Student: The target is a LysM domain-containing protein from Dysgonomonadaceae, possibly just one domain of it, and the binder is an 86-residue minibinder.

Target sequence: MEPVTPPVPHQEIKTVVLSEGKTLRLLALDLWGNREFWVYIYLANKDKIPNPNRVPSGTTLVLPEKSAYPINAADPHSVAKAKSLGDEVLRAF

Starting design: SKILRRKLVLAYKRLKRTRKTDPKKAKRAIYYFIDILRQYAAEVDSKRIASKARELEDLLDILSPEEMLKRHKEILKELGIKVSDD

This is the structural model for those sequences.
Amino acid sequence: MEPVTPPVPHQEIKTVVLSEGKTLRLLALDLWGNREFWVYIYLANKDKIPNPNRVPSGTTLVLPEKSAYPINAADPHSVAKAKSLGDEVLRAF
Amino acid sequence: SKILRRKLVLAYKRLKRTRKTDPKKAKRAIYYFIDILRQYAAEVDSKRIASKARELEDLLDILSPEEMLKRHKEILKELGIKVSDD
Repeated sequence: MEPVTPPVPHQEIKTVVLSEGKTLRLLALDLWGNREFWVYIYLANKDKIPNPNRVPSGTTLVLPEKSAYPINAADPHSVAKAKSLGDEVLRAF
Repeated sequence: SKILRRKLVLAYKRLKRTRKTDPKKAKRAIYYFIDILRQYAAEVDSKRIASKARELEDLLDILSPEEMLKRHKEILKELGIKVSDD
């Protein structure tokens, strides 16, 4: 007798299509109040974004939950951490 | 890339049009120009152009929109992209 796994609640996966005239940094600004948080969008979509400097319009991006990362635009430590991580990511490109 | 050079020009023109009357749109045009400049630098594999994008980013909250417009125009000239003063 196999145990019946209860249905997994429908996770609320938020996505957005990157529109013309927008970038990861502009999206982060609009979502979370600071451009430096772009790196968290990149990390959540790393498999779809081979180069964070080349994200075309029309790309569907999964938006991570704000709580999944230390995102607080009013906190200088949060912004500095995001900037440092973004700089580290960019060194590979 | 022909597409990225066009996007740089469009961002410059938006900054030029909005710099005196719509500071939110002007700032977004500056952000967009910087981001597209990074993309262009990556496409042409130029550390010099990437450095220019970094410099503009560092000056975002220091330079006025008018000073930024001047810097945008200088960068476009260095890339061989002519823009009208109209």

How does this design sit on the target?

Tutor: All the structures and binding effects here come from computation, not measurement. The binder leans mainly on its second helix. There Y31 and Y32 pack against target L26, with Y31 also reaching L29 and R35. Binder D35 hydrogen-bonds to target T23 and forms a salt bridge with target R35. Further along, binder Q39 and A42 meet the target loop carrying N53 and R54. Binder K7, R28 and E57 add salt bridges to target E20, D30 and R35, respectively.

Student: Binder R38, in helix 2, rests on target R25, close to the like charges of R25 and R35. Should R38Q be considered a downgrade from the incumbent, our best design so far?

Tutor: Yes, a predicted downgrade. Q38 only grazes target N53, and binder Y31 loses its packing on L26. Removing the repulsion apparently does not make up for giving up the contact with R25.

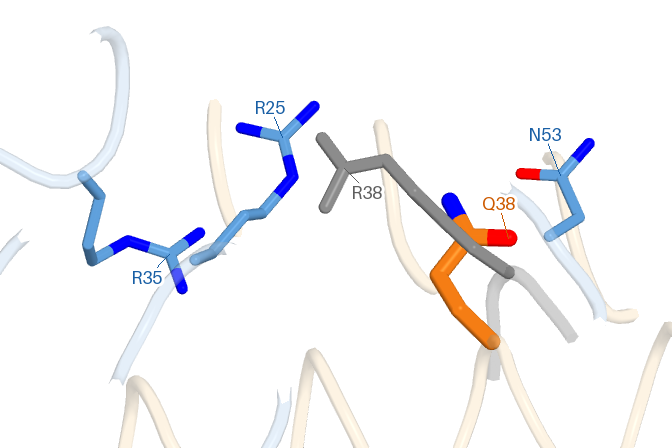
R38Q near target R25, R35 and N53, with the old side chain gray, the new one orange and the target's residues blue. Each close-up shows one of several predicted models, with close polar atoms joined by dashes; only those that persist from model to model count as bonds in the text.

Student: Binder E43, also in helix 2, just brushes target R54. Could E43V boost binding?

Tutor: No, it is predicted to reduce binding. V43 does pack against target R54, so the contacts don't explain the loss. Valine's branching near the backbone may suit this helix poorly.

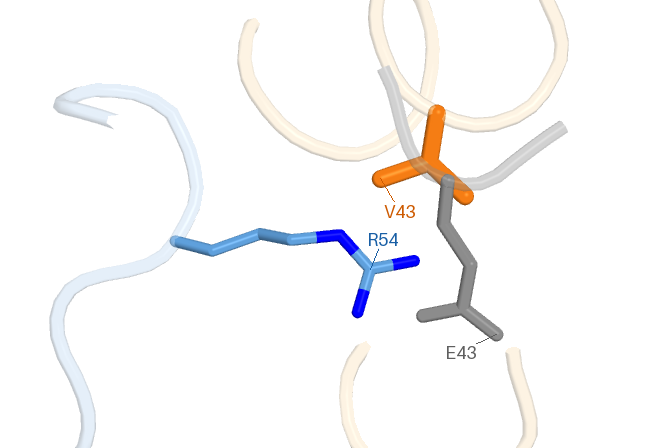
E43V beside target R54.

Student: Where does E43M, replacing the same lightly touching glutamate, stand relative to the incumbent?

Tutor: Level with it in the predictions. M43 makes no lasting contact with the target, which suggests that the glutamate's touch and charge contribute little. We keep E43.

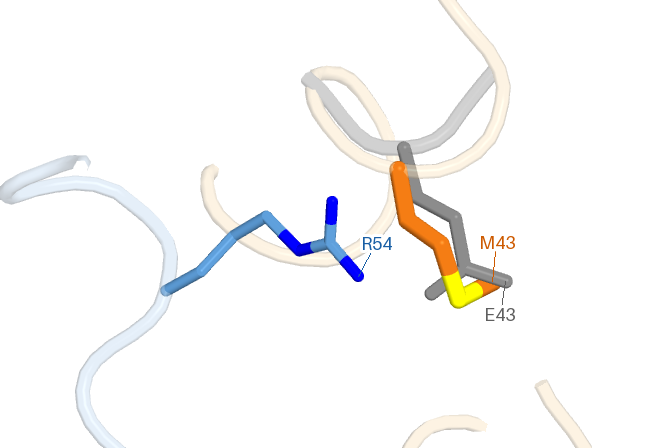
E43M near target R54.

Student: Binder D35 hydrogen-bonds to target T23, packs against T23 and R25, and pairs with target R35. Is the D35R variant predicted to be the better binder?

Tutor: No, it is predicted to be far worse, and the model finds no reliable way to seat it. The mutation probably swaps a salt bridge for repulsion, putting a long positive side chain beside two target arginines.

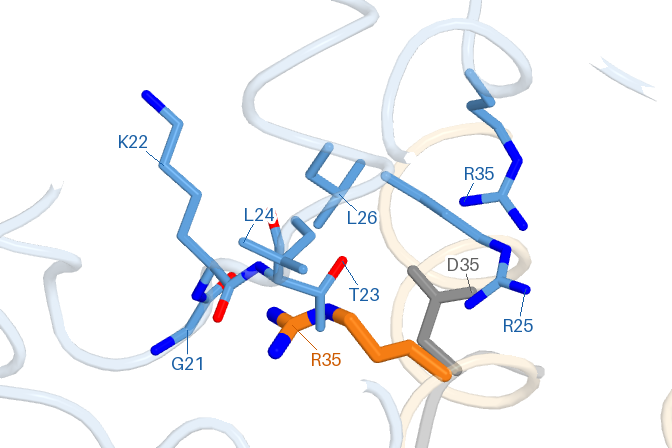
D35R laid onto the earlier design's pose, with target T23, R25, L26 and R35 among the surrounding residues.

Student: Back at binder E43 and its faint contact with target R54, what's the verdict on E43N?

Tutor: Indifferent, with no real change in predicted binding. N43 skims target R54 much as the glutamate does, so the negative charge again looks dispensable. The starting design remains the incumbent.

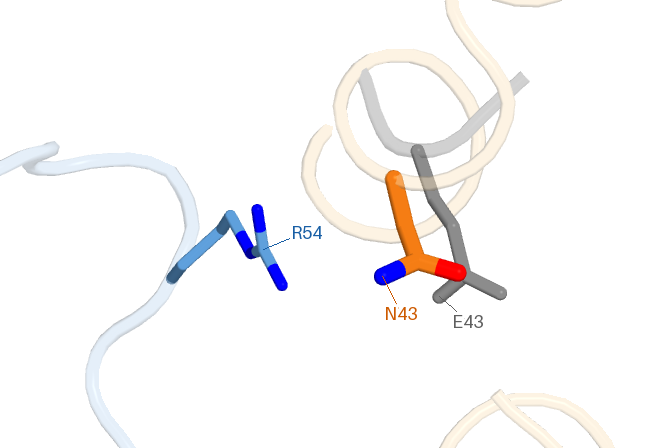
E43N beside target R54.

Student: Binder R38 still lies against target R25, with target R35 nearby. Is R38Y a downgrade?

Tutor: No, a predicted upgrade, and it becomes the incumbent. Y38 packs against both R25 and N53. An aromatic ring plausibly gives the target arginine a broad surface without an opposing positive charge. Binder A42 and E43 also settle against target R54, and binder K47 hydrogen-bonds to the backbone of F93. Meanwhile binder Y32 lets go of G21 and T23, and D35 of R25.

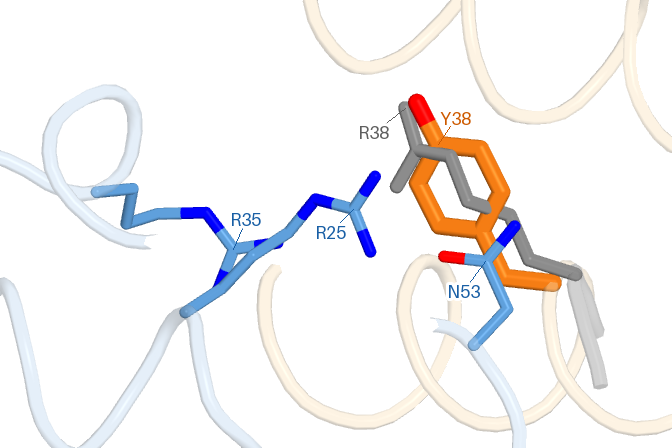
R38Y with target R25, R35 and N53.

Student: With Y38 in place, binder D35 still hydrogen-bonds to and packs against target T23, and pairs with target R35. Could D35V strengthen binding?

Tutor: No, predicted binding falls sharply, and the variant has no dependable pose. Valine is about the size of aspartate, but its side chain offers neither a hydrogen bond nor a charge, which likely leaves both polar partners unsatisfied.

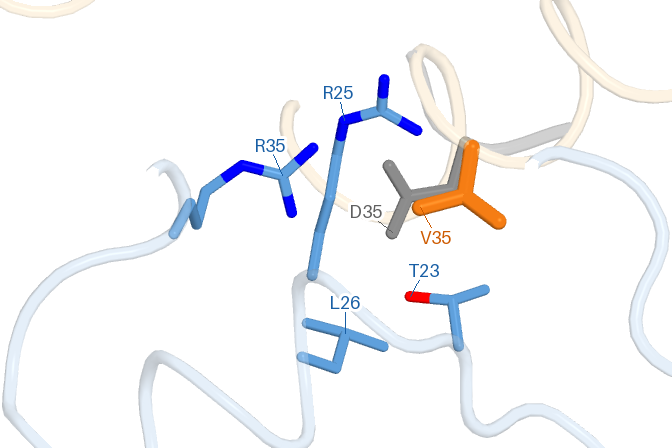
D35V laid onto the earlier design's pose, near target T23, R25, L26 and R35.

Student: D35G removes the side chain that holds target T23 and R35. Where does that variant stand?

Tutor: Far behind the incumbent in the predictions, again with an uncertain placement. Glycine cannot crowd anything, so the trouble is probably the loss of aspartate's interactions, perhaps compounded by a floppier helix.

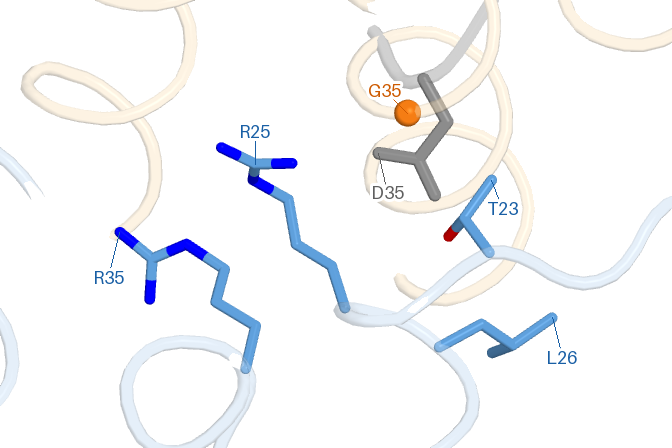
D35G with target T23, R25, L26 and R35.

Student: In the incumbent, binder Q39 in helix 2 makes only glancing contact with target T23, N53 and R54. Is Q39E predicted to bind better?

Tutor: Yes, predicted better, so the incumbent now carries both R38Y and Q39E. E39 packs against target R54. Glutamate keeps nearly the same shape while adding a negative charge, which probably suits this arginine-rich surface, although no salt bridge appears in the model.

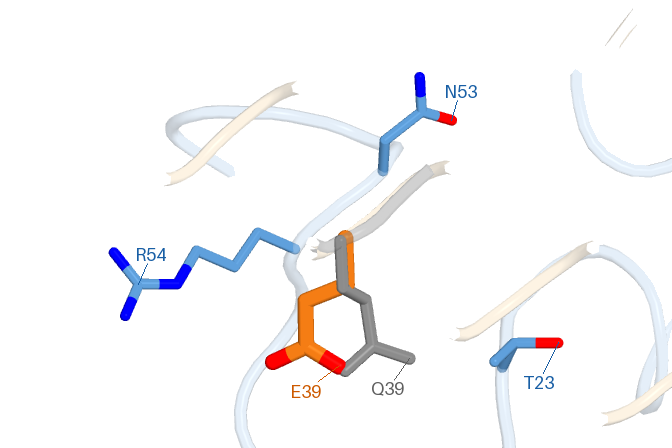
Q39E with target T23, N53 and R54.

Student: Binder I34, in helix 2, hardly reaches target R35. What's the verdict on I34T?

Tutor: Unfavorable, with weaker predicted binding. T34 touches target R35 just as lightly, but binder Y31 loses its packing on L26, and binder D58 moves away from the like charge of target E36. The effect may be indirect, with the larger, hydrophobic isoleucine helping to hold the binding helix in position.

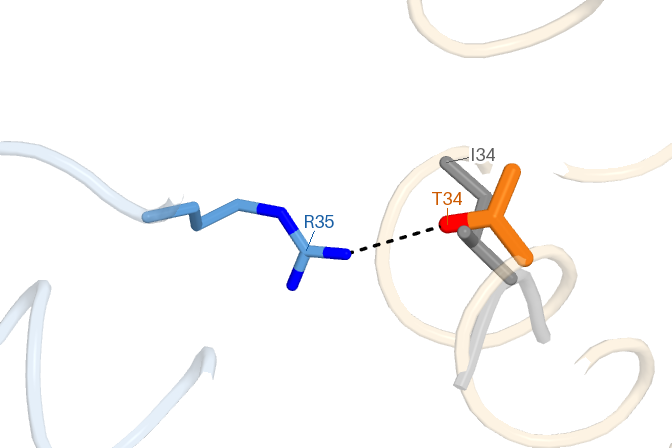
I34T beside target R35.

Student: Binder E78, in helix 4, has no persistent contact with the target. Should E78K count as a downgrade?

Tutor: No, the prediction is essentially a lateral move. K78 makes no lasting contact either, and a charge reversal away from the interface seems to matter little. The incumbent stays.

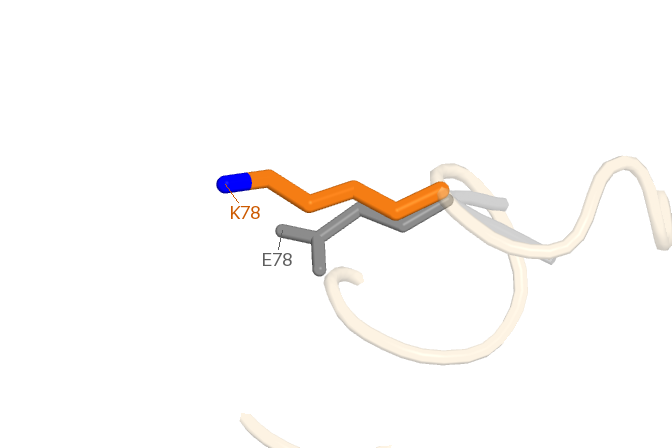
E78K, with no target residue close enough to be drawn.

Student: Binder Y38 packs against target R25 and N53. Could Y38R, restoring arginine now that E39 is present, boost binding?

Tutor: No, binding is expected to stay level, so Y38 is retained. R38 packs against both R25 and N53, though it sits near the like charges of R25 and R35. Binder R28, Y32 and D35 regain some packing, while the salt bridges from binder R54 to target E36 and from binder E57 to target R25 disappear.

Tyrosine's earlier advantage therefore seems to depend on context. The neighboring E39 may offset arginine's charge, leaving two large side chains that cover R25 about equally well.

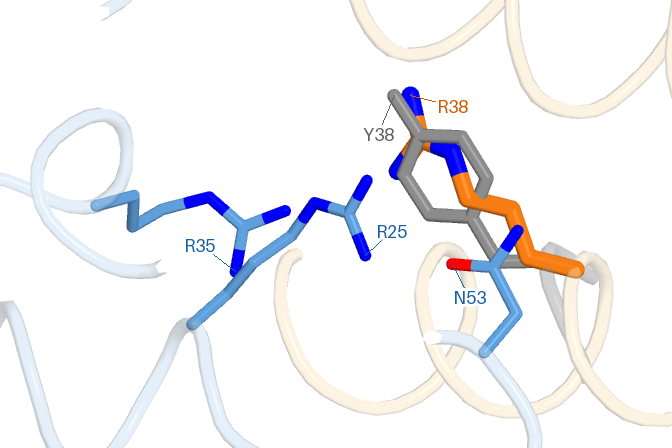
Y38R with target R25, R35 and N53.

Student: Binder D35 keeps its hydrogen bond to target T23 and its salt bridge to target R35. Where does D35T stand against the incumbent?

Tutor: Far behind in predicted binding, and the model cannot place it with confidence. Threonine can hydrogen-bond, but it lacks the negative charge, as do arginine, valine and glycine. Together they suggest that this spot needs aspartate's carboxylate, and that small size or polarity alone is not enough.

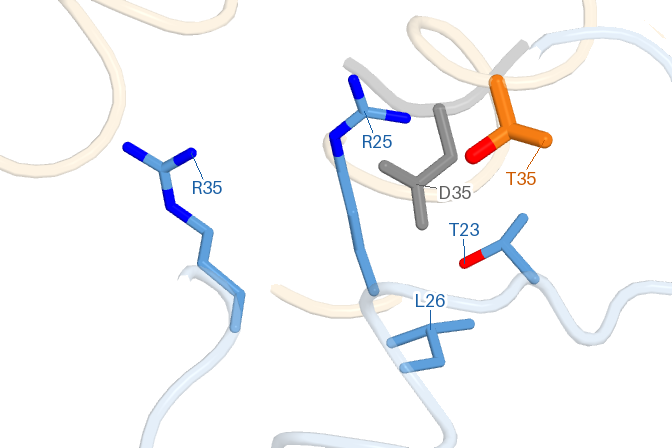
D35T with target T23, R25, L26 and R35.

Student: The binder has its own R54, in helix 3. It forms salt bridges with target E36 and D87, while lying near the positive R25 and K83. Is R54M predicted to be the better binder?

Tutor: No, predicted worse. M54 has no stable contact with the target, and the salt bridges from binder E57 to target R25 and from binder D58 to target K83 go too. Binder Y32 and D35 regain packing on G21 and R25, evidently without making up the difference. The arginine likely anchors a network of charges along helix 3, which methionine cannot join.

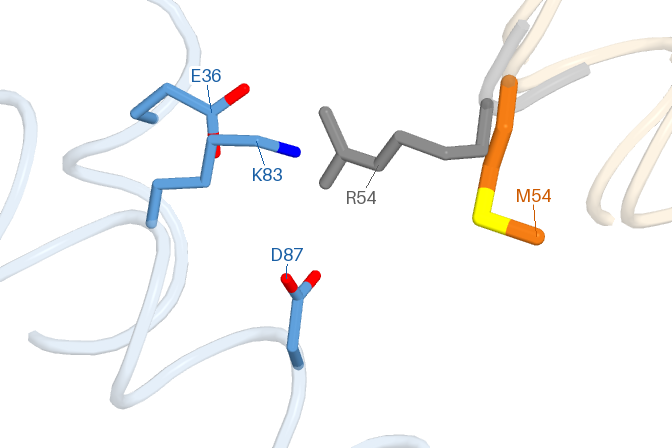
Binder R54M with target E36, K83 and D87.

Student: Binder E43 now packs against target R54. What's the verdict on E43Q?

Tutor: Indifferent, with predicted binding about the same, so E43 stays. Q43 keeps the packing on target R54, while binder E39 loses its own. Position 43 again seems not to need a charge, and that particular E39 contact may not be the whole reason Q39E helps.

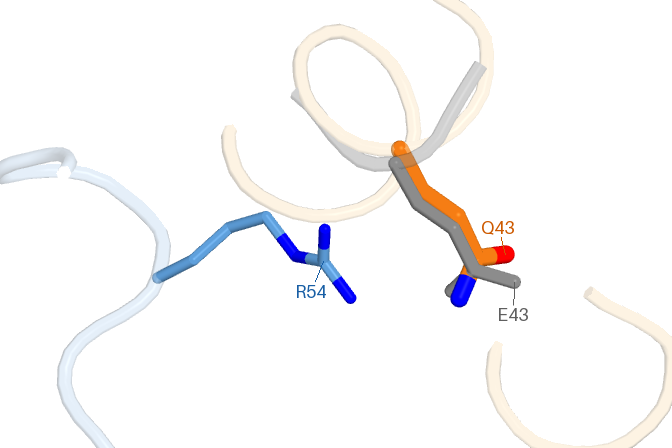
E43Q beside target R54.

Student: Y38S replaces the binder ring lying against target R25 and N53. Is that a downgrade?

Tutor: Yes, a large predicted downgrade. S38 leaves R25 and scarcely reaches N53. Binder Y32 and D35 pick up some packing, but the salt bridges from binder R54 to target E36 and from binder E57 to target R25 are lost. Y38R loses those same bridges at no clear cost, so the likelier cause is the missing bulk against R25, a contact that glutamine also fails to make.

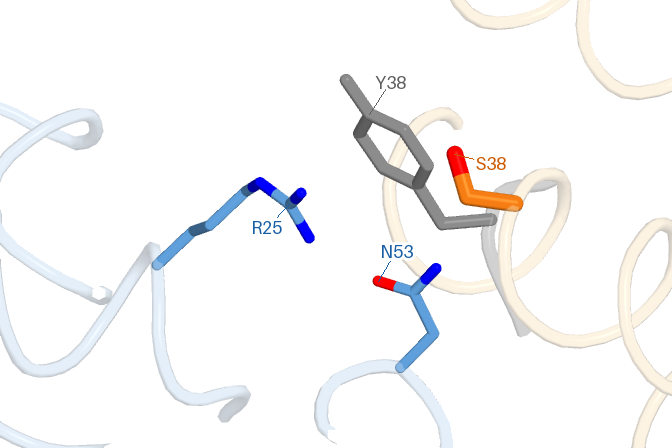
Y38S with target R25 and N53.

Student: Which design comes out best overall?

Tutor: The one carrying R38Y and Q39E. It is predicted to bind far better than the starting design, and its interface is modelled with confidence.

Final design: SKILRRKLVLAYKRLKRTRKTDPKKAKRAIYYFIDILYEYAAEVDSKRIASKARELEDLLDILSPEEMLKRHKEILKELGIKVSDD

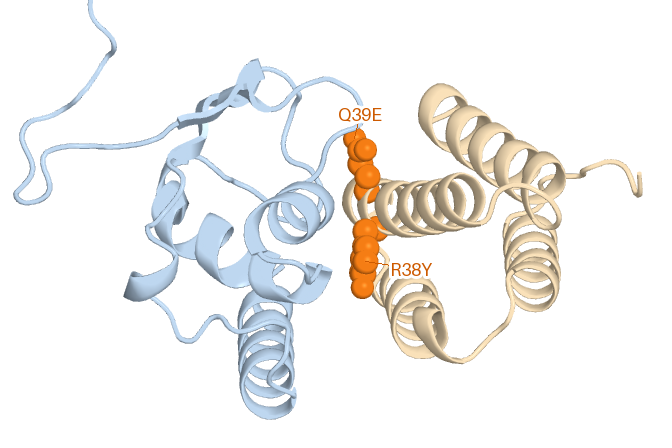
The whole final complex, with the target pale blue, the binder pale orange and the side chains that differ from the start as orange spheres.

Student: So what does this target want from a binder?

Tutor: The predictions favor a helix laid along the target's arginine-rich face, with aspartate at binder position 35 engaging target T23 and R35. Position 38 needs a side chain large enough to pack against target R25: tyrosine, or arginine when E39 is beside it. Position 39 prefers glutamate to glutamine, near target R54. On helix 3, the predictions favor keeping the binder's R54 for its salt bridges with target E36 and D87. Binder Y31 and Y32 cover the hydrophobic patch around target L26, though no mutation tests them directly.

There is more freedom at binder position 78, which accepts lysine, and at 43, which accepts methionine, asparagine or glutamine. The changes to avoid are replacing D35, shrinking position 38 to glutamine or serine, and introducing threonine at 34, valine at 43 or methionine at 54.